How does a binder grip a surface where greasy side chains sit among charged ones? It has to shield the nonpolar groups from water while giving any polar group it buries a partner. The target here, a cold shock domain-containing protein from Limosilactobacillus, poses that problem with strands rich in aliphatic and aromatic residues, flanked by loops bearing glutamate, lysine and arginine.

Target sequence: MLTGTVKQYDQQKGWGFISIPHEPAVYVHARGIMPYDRHELRSGDRVSLVVIQGKRGPQAARVKIIR

The binder is a nanobody, with this starting sequence: EVQLVESGGGLVQPGGSLRLSCAASGFTFDAYWMYWVRQAPGKGLEWVATILARGTHTYYVDSVKGRFTISRDNAKKSLYLQMNSLRAEDTAVYYCARSGNYDDDSSGGGHYIDYRGQGTLVTVSS

Structure prediction before any mutation:
């Protein structure tokens, strides 16, 4: 379980990137965001996440806004 | 200039072990995710394993889980792949690869290999 900050997320396109301290930013697709938070995610939000291996490389999963 | 030099490949019998090494130079090694990828004869590249920049998390393709271990030594700028219980289907050229990212201006999203070495051949045969 990692903590990060949403760097950018485009609601219309359904993808973005999450900044993680001391790591490169990680790609996130809408499918990787918990349903409750999927339509609320905005740049600057603090999130919890895991990194999984997708077919296009690593990506964020189980992304949840920390309130 | 970025350089990635793989070593440790060879001919091994099924069930055997090999340890691959990758010497990195020309970049800030501890700032990058690193991969091992492989290419079997007549096939495309297959991702094998990923390690995060700090070495705290590792990921593997299902076919190698429990048999292969990726590791890194950031002080020595080195990446490793310990391969145990080798099988004929593991025969391939293995590449050390650096992850590029779409950190600032990319559209479409994702991660990609921006540099890889020349590879080291692993042959698993009786």
């Amino acid at each position: 379980m990692l903590t990060g900050t949403v760097k950018q997320y485009d609601q219309q396109k359904g993808w973005g990137f999450i900044s993680i301290p001391h790591e490169p930013a990680v790609y996130v697709h809408a499918r990787g965001i918990m349903p409750y938070d999927r339509h609320e995610l905005r740049s600057g939000d603090r999130v919890s996440l895991v990194v999984i291996q997708g077919k296009r490389g690593p990506q964020a999963a189980r992304v949840k806004i920390i309130r | 200039e970025v350089q990635l030099v793989e070593s440790g490949g060879g001919l091994v019998q099924p069930g055997g072990s090999l340890r691959l090494s990758c010497a990195a130079s020309g970049f800030t090694f501890d700032a990058y995710w690193m991969y091992w990828v492989r290419q079997a004869p007549g096939k495309g590249l297959e991702w094998v394993a990923t390690i995060l920049a700090r070495g705290t998390h590792t990921y593997y393709v299902d076919s190698v889980k429990g048999r292969f271990t990726i590791s890194r030594d950031n002080a020595k700028k080195s990446l490793y792949l310990q391969m145990n219980s080798l099988r004929a289907e593991d025969t391939a050229v293995y590449y050390c690869a650096r992850s590029g990212n779409y950190d600032d201006d990319s559209s479409g999203g994702g991660h990609y290999i921006d540099y890889r070495g020349q590879g080291t051949l692993v042959t698993v045969s009786s």

Residues are numbered sequentially along each chain, not by an antibody scheme. All structures and outcomes here are computed predictions, untested by experiment. Each variant is made from, and compared with, the best binder so far, called the template.

Q: If Tyr35→Asp goes into the binder's CDR1, is the complex predicted to be more or less stable?

A: Less stable. Tyr35 rests against the target's Pro58, and with aspartate there is no reliable binding pose. A short, charged side chain is probably a poor substitute for an aromatic ring beside proline.

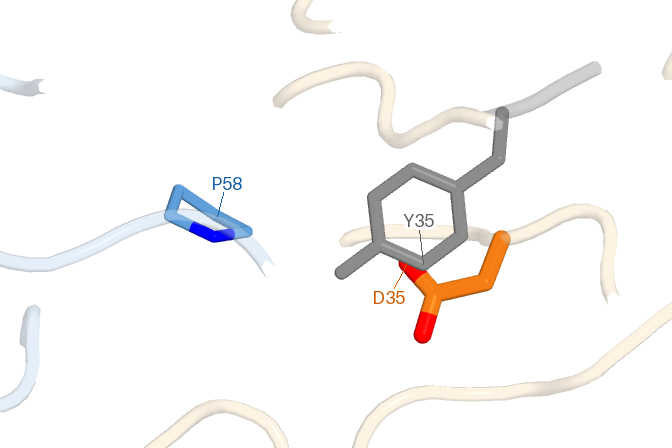
Tyr35→Asp near target Pro58, with the old side chain in gray, the new one in orange and the target in blue. Dashes in these pictures mark polar contacts in a single prediction; only those that persist from model to model count as bonds in the text.

Q: Should Trp33→Tyr, also in CDR1, be considered a downgrade from the template?

A: Yes, a predicted downgrade. Trp33 hydrogen-bonds to the target's Glu23 while covering its Pro24, Val26 and Pro58. The variant cannot be placed with confidence, which suggests that tyrosine's smaller ring cannot do both jobs.

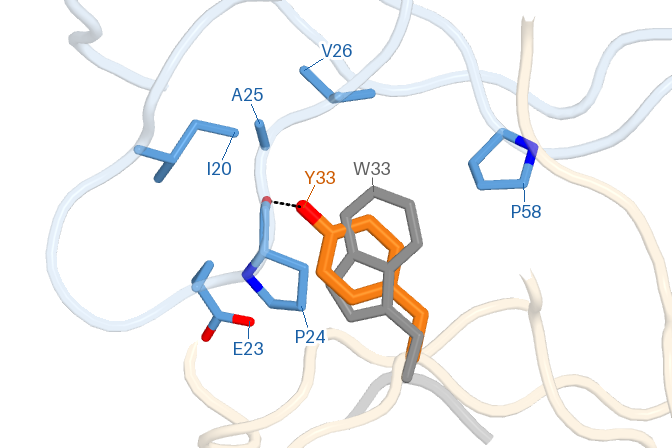
Trp33→Tyr with target Ile20, Glu23, Pro24, Ala25, Val26 and Pro58.

Q: Does Thr50→Gln in CDR2 do anything to predicted binding?

A: Yes, it weakens it. Thr50 hydrogen-bonds to the target's Gln53, and the mutation leaves the pose uncertain. Glutamine can form such bonds too, but may be too long for this space.

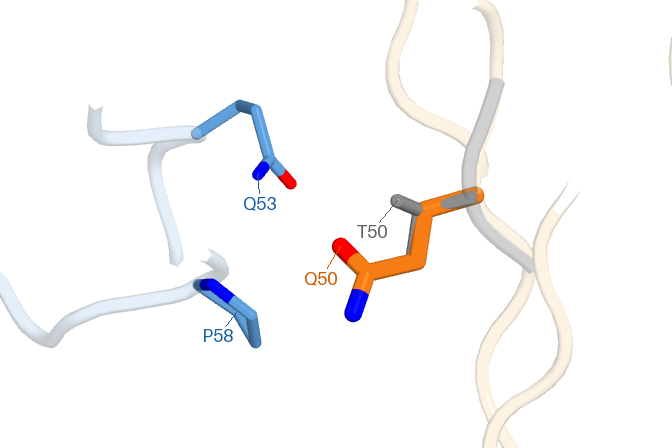
Thr50→Gln with target Gln53 and Pro58.

Q: With Gly55→Leu in CDR2, is the modelled complex more or less stable?

A: Far more stable, and this variant becomes the template. Gly55 has no lasting contact, whereas leucine lies against the target's Leu2 and Glu23 and bonds to Glu23 through its backbone. Elsewhere, binder His111 gains contact with target Phe17 and a hydrogen bond to the target's Ala25 backbone, while binder Leu52 leaves Glu23. Burying more nonpolar surface plausibly drives the gain.

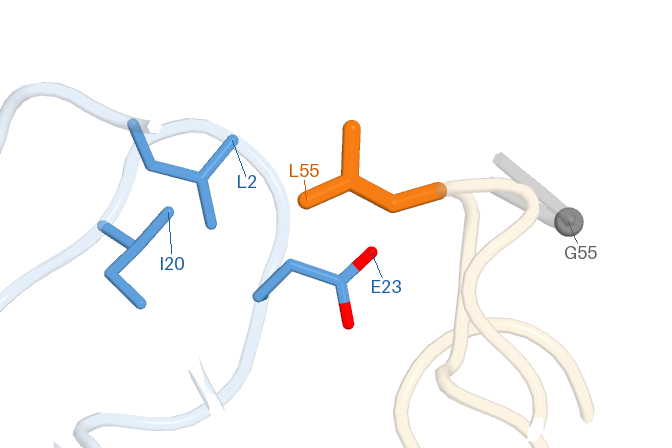
Gly55→Leu with target Leu2, Ile20 and Glu23.

Q: Is it a downgrade to combine Tyr59→Val in CDR2 with Asp103→Glu and Asp104→Val in CDR3?

A: Yes, it is predicted to be. Val59 still meets the target's Val51, Ile52 and Gln53, but lacks tyrosine's hydrogen bond to the Val51 backbone. Glu103 loses aspartate's contacts, including a salt bridge to target Lys7, while Val104 settles against target Trp15. Other contacts rearrange too, so no single mutation can be blamed.

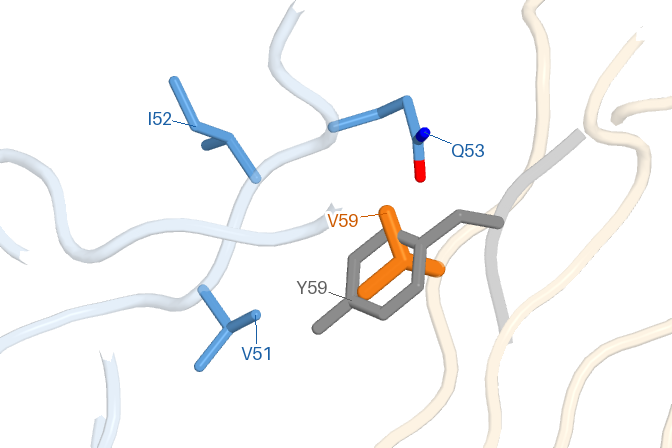
Tyr59→Val with target Val51, Ile52 and Gln53.

Q: Does Trp33→Glu affect binding at all?

A: Yes, it greatly weakens predicted binding, and no dependable pose emerges. The likely reasons are the loss of the broad indole ring and a negative charge placed near the target's own Glu23.

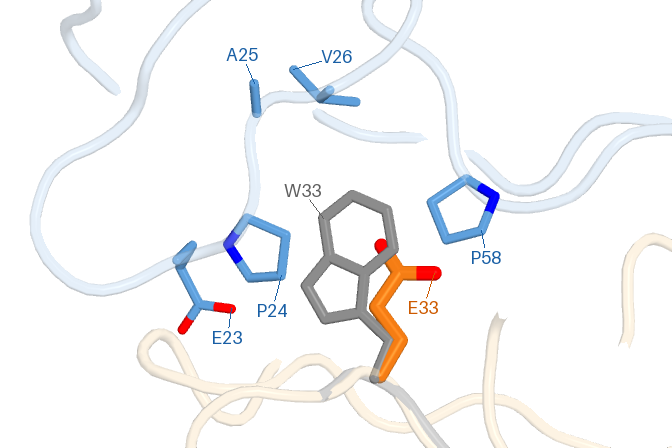
Trp33→Glu, laid onto the template's pose, with target Glu23, Pro24, Ala25, Val26 and Pro58.

Q: If CDR3 takes Gly109→Tyr, should we expect a more or less stable complex?

A: More stable, so Tyr109 joins Leu55 in the template. Glycine's backbone hydrogen bond to target Arg56 disappears, tyrosine only grazes the target's Tyr27 and Arg56, and binder His111 leaves target Phe17. These contacts do not explain the improvement.

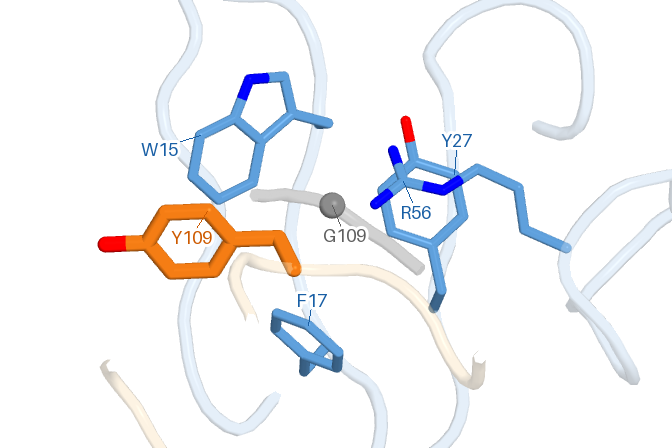
Gly109→Tyr with target Trp15, Phe17, Tyr27 and Arg56.

Q: Does Trp33→Ile count as a downgrade from this template?

A: Yes, a large one in the prediction. The binder shifts, and Ile33 lies against the target's Val51, Ile52 and Gln53 instead of tryptophan's partners. Binder Thr50 and Leu52 both lose target Pro58. Hydrophobicity alone seems insufficient at position 33.

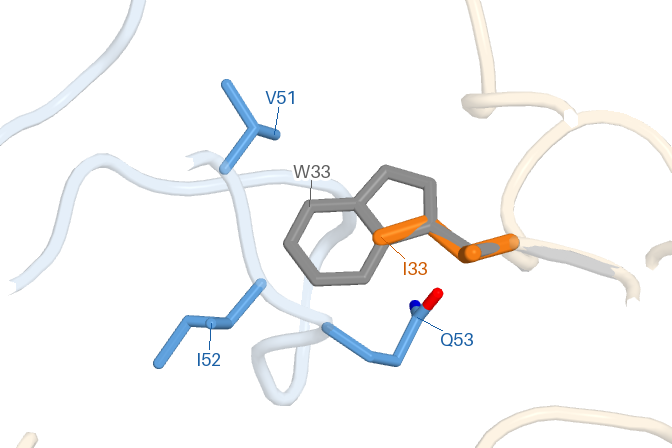
Trp33→Ile, with the old binder laid onto the new pose, beside target Val51, Ile52 and Gln53.

Q: Does Ser107→Ile in CDR3 change predicted binding?

A: Not really, it is neutral, and the template keeps serine. Ser107 has no steady partner, and isoleucine merely brushes the target's Trp15 and Phe17, probably burying too little to matter. A backbone hydrogen bond between binder His111 and target Arg56 is lost.

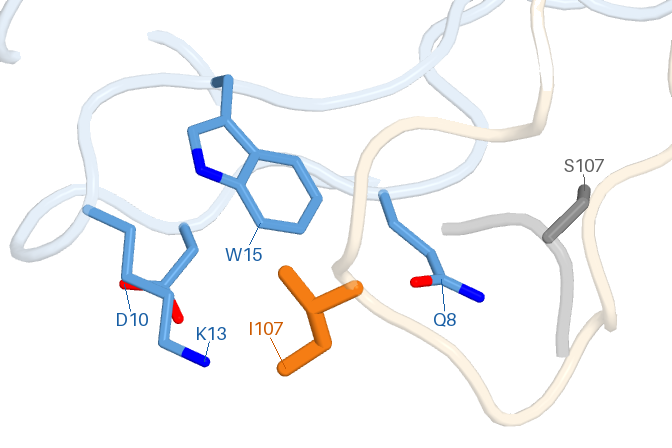
Ser107→Ile, with the old binder laid onto the new pose, near target Gln8, Asp10, Lys13 and Trp15.

Q: Would Ala31→Gly in CDR1 make the computed complex more or less stable?

A: About equally stable, so alanine stays. Either residue only skims the target's Pro24, suggesting that the methyl group contributes little.

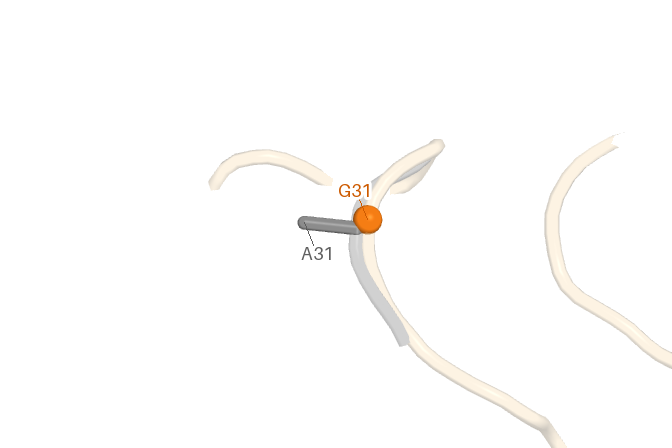
Ala31→Gly, with no target residue close enough to draw.

Q: Should we regard Gly110→Lys in CDR3 as a downgrade?

A: No, it is predicted to be a lateral move, and it is not kept. Both residues make only glancing contact with target Arg56, so the added charge probably stays in water. Binder Tyr109 settles onto target Tyr27, while binder His111 loses its backbone bond to Arg56.

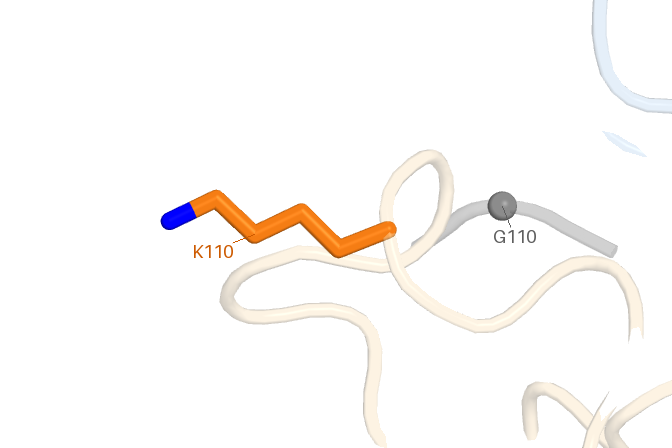
Gly110→Lys, with the old binder laid onto the new pose and no target residue near enough to show.

Q: Does Leu52→Lys in CDR2 do anything to binding?

A: Yes, it sharply weakens modelled binding. In this template Leu52 leans on the target's Pro58, whereas lysine finds no steady partner and the binder sits differently. A charge is presumably costly to bury against that nonpolar ring.

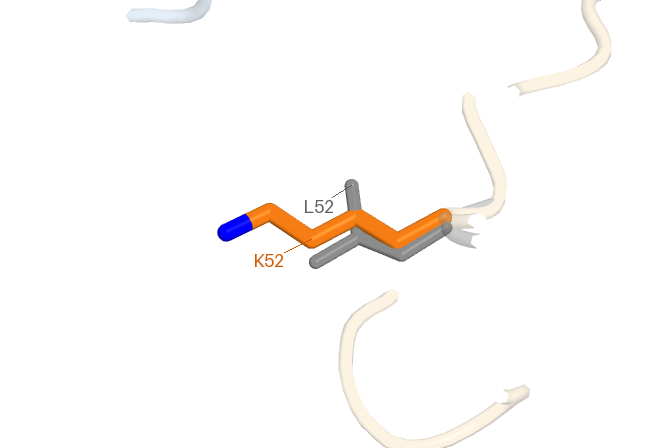
Leu52→Lys, with the old binder laid onto the new pose and no target residue within drawing range.

Q: If Asp30→Thr in CDR1, Tyr59→Phe and Gly110→Asn go in together, is the predicted complex more or less stable?

A: More stable, and all three enter the template. Thr30, like aspartate, hardly reaches target His22. Phe59 gives up the hydroxyl's hydrogen bond but still covers the target's Val51, Ile52 and Gln53. Asn110 trades a faint touch on target Arg56 for contact with target Phe17. Binder Tyr112 also gains target Gly57, while binder His111 loses its backbone bond to Arg56. The added packing may outweigh the lost bonds, but the credit cannot be assigned to one mutation.

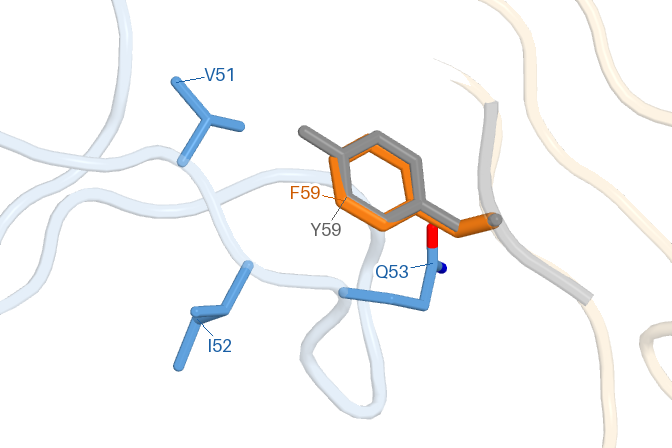
Tyr59→Phe with target Val51, Ile52 and Gln53.

Q: Is the variant with Trp33→Leu, Thr50→Val and, in CDR3, Asp105→Ile a downgrade?

A: Yes, a severe predicted downgrade, with no trustworthy pose. Leucine and valine cannot reproduce the side-chain hydrogen bonds from Trp33 to target Glu23 and from Thr50 to target Gln53, while Asp105 has no steady contact to lose. Losing tryptophan may be enough, although this variant does not isolate it.

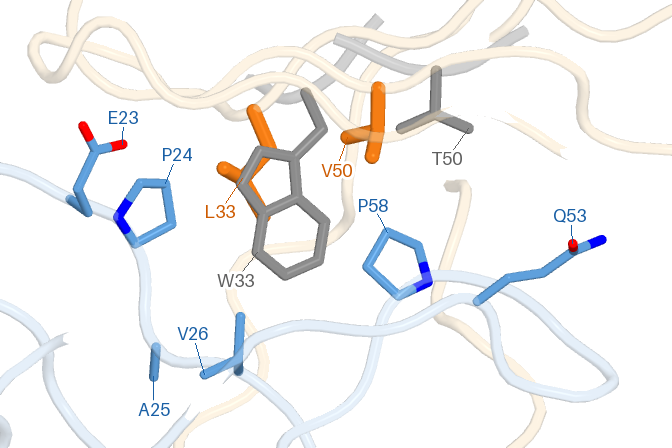
Trp33→Leu and Thr50→Val with target Glu23, Pro24, Ala25, Val26, Gln53 and Pro58.

Q: Does Tyr35→Arg make any difference to computed binding?

A: Yes, it weakens it greatly. Tyrosine's packing against the target's Gly57 and Pro58 gives way to a hydrogen bond with the target's Arg56 backbone. Binder Thr50 also loses its bond to target Gln53, and binder Tyr112 leaves Gly57. With both charges faring poorly, position 35 appears to need its uncharged ring.

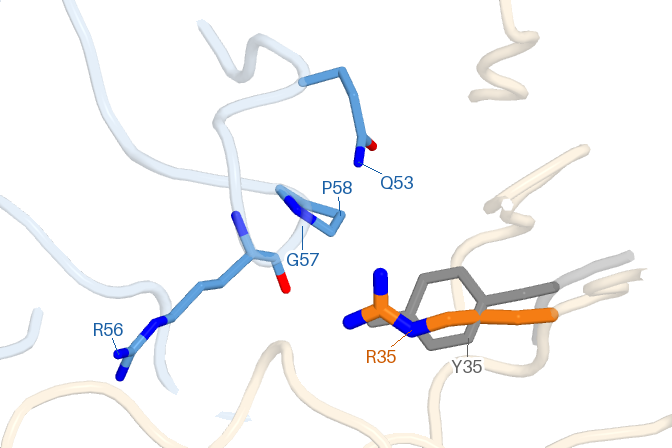
Tyr35→Arg with target Gln53, Arg56, Gly57 and Pro58.

Q: With Thr30→Gly, is the complex expected to be more or less stable?

A: About equally stable, and threonine stays. Both residues barely reach the target's His22, so this side chain seems to matter little.

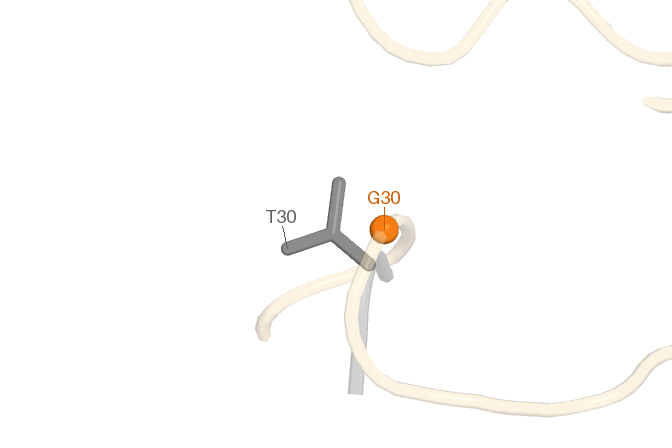
Thr30→Gly, with no target residue close enough to draw.

Q: Are Leu52→Trp, Leu55→Gln and His57→Phe, together in CDR2, a downgrade from the template?

A: Yes, a large predicted one. Trp52 reaches the target's Leu2, Ile20, Glu23 and Val51 but abandons target Pro58, as does binder Thr50. Gln55 keeps the backbone bond to Glu23 without leucine's packing, and Phe57 touches Leu2 as histidine does. The losses at Pro58 and position 55 may outweigh the new contacts, though the three mutations cannot be separated.

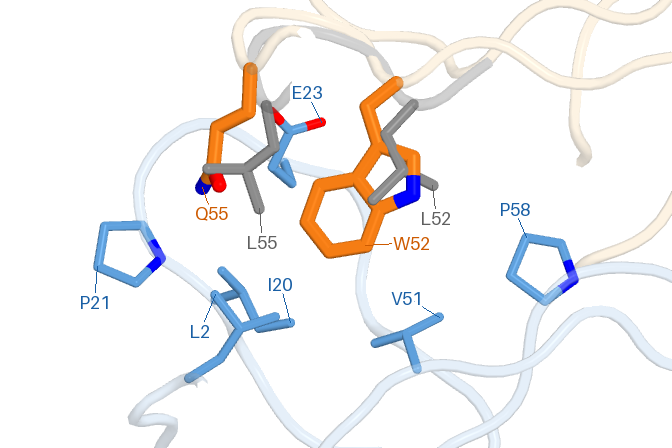
Leu52→Trp and Leu55→Gln with target Leu2, Ile20, Pro21, Glu23, Val51 and Pro58.

The best design overall carries Asp30→Thr, Gly55→Leu, Tyr59→Phe, Gly109→Tyr and Gly110→Asn. It ranks far above the start, and its interface is predicted with confidence.

Its sequence: EVQLVESGGGLVQPGGSLRLSCAASGFTFTAYWMYWVRQAPGKGLEWVATILARLTHTFYVDSVKGRFTISRDNAKKSLYLQMNSLRAEDTAVYYCARSGNYDDDSSGYNHYIDYRGQGTLVTVSS

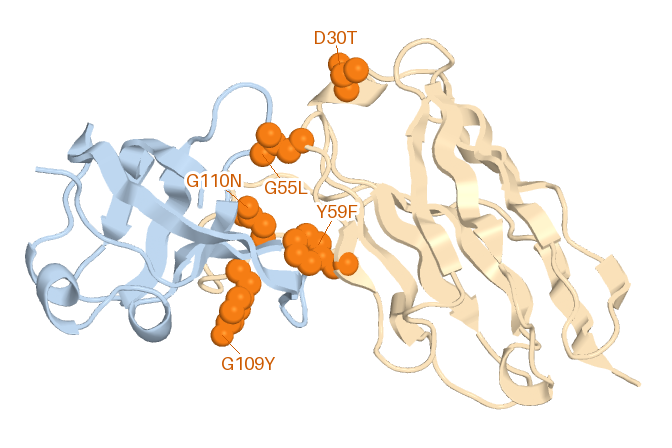
The whole final complex, with the target pale blue, the binder pale orange and side chains that differ from the start as orange spheres.

Against this target, the predictions favor a binder that surrounds the target's Pro58 with uncharged side chains and offers hydrogen bonds to its Glu23 and Gln53. That means tryptophan at binder position 33, where every replacement tried fares worse, tyrosine at 35, a small polar threonine at 50 and leucine at 52. The binder's backbone at 53 to 55 holds Glu23, and leucine at 55 adds cover for target Leu2. Phenylalanine at 59 lies along the target's Val51 to Gln53, while CDR3 reaches target Phe17 through Tyr102 and Asn110, and target Arg56 and Gly57 through Tyr112. Tyrosine is favored over glycine at 109, for reasons that remain unclear.

The predictions are indifferent to the single mutations tried at binder positions 30, 31 and 107. They disfavor charges at 33, 35 and 52, a longer side chain at 50, and new contacts gained at the expense of the target's Pro58.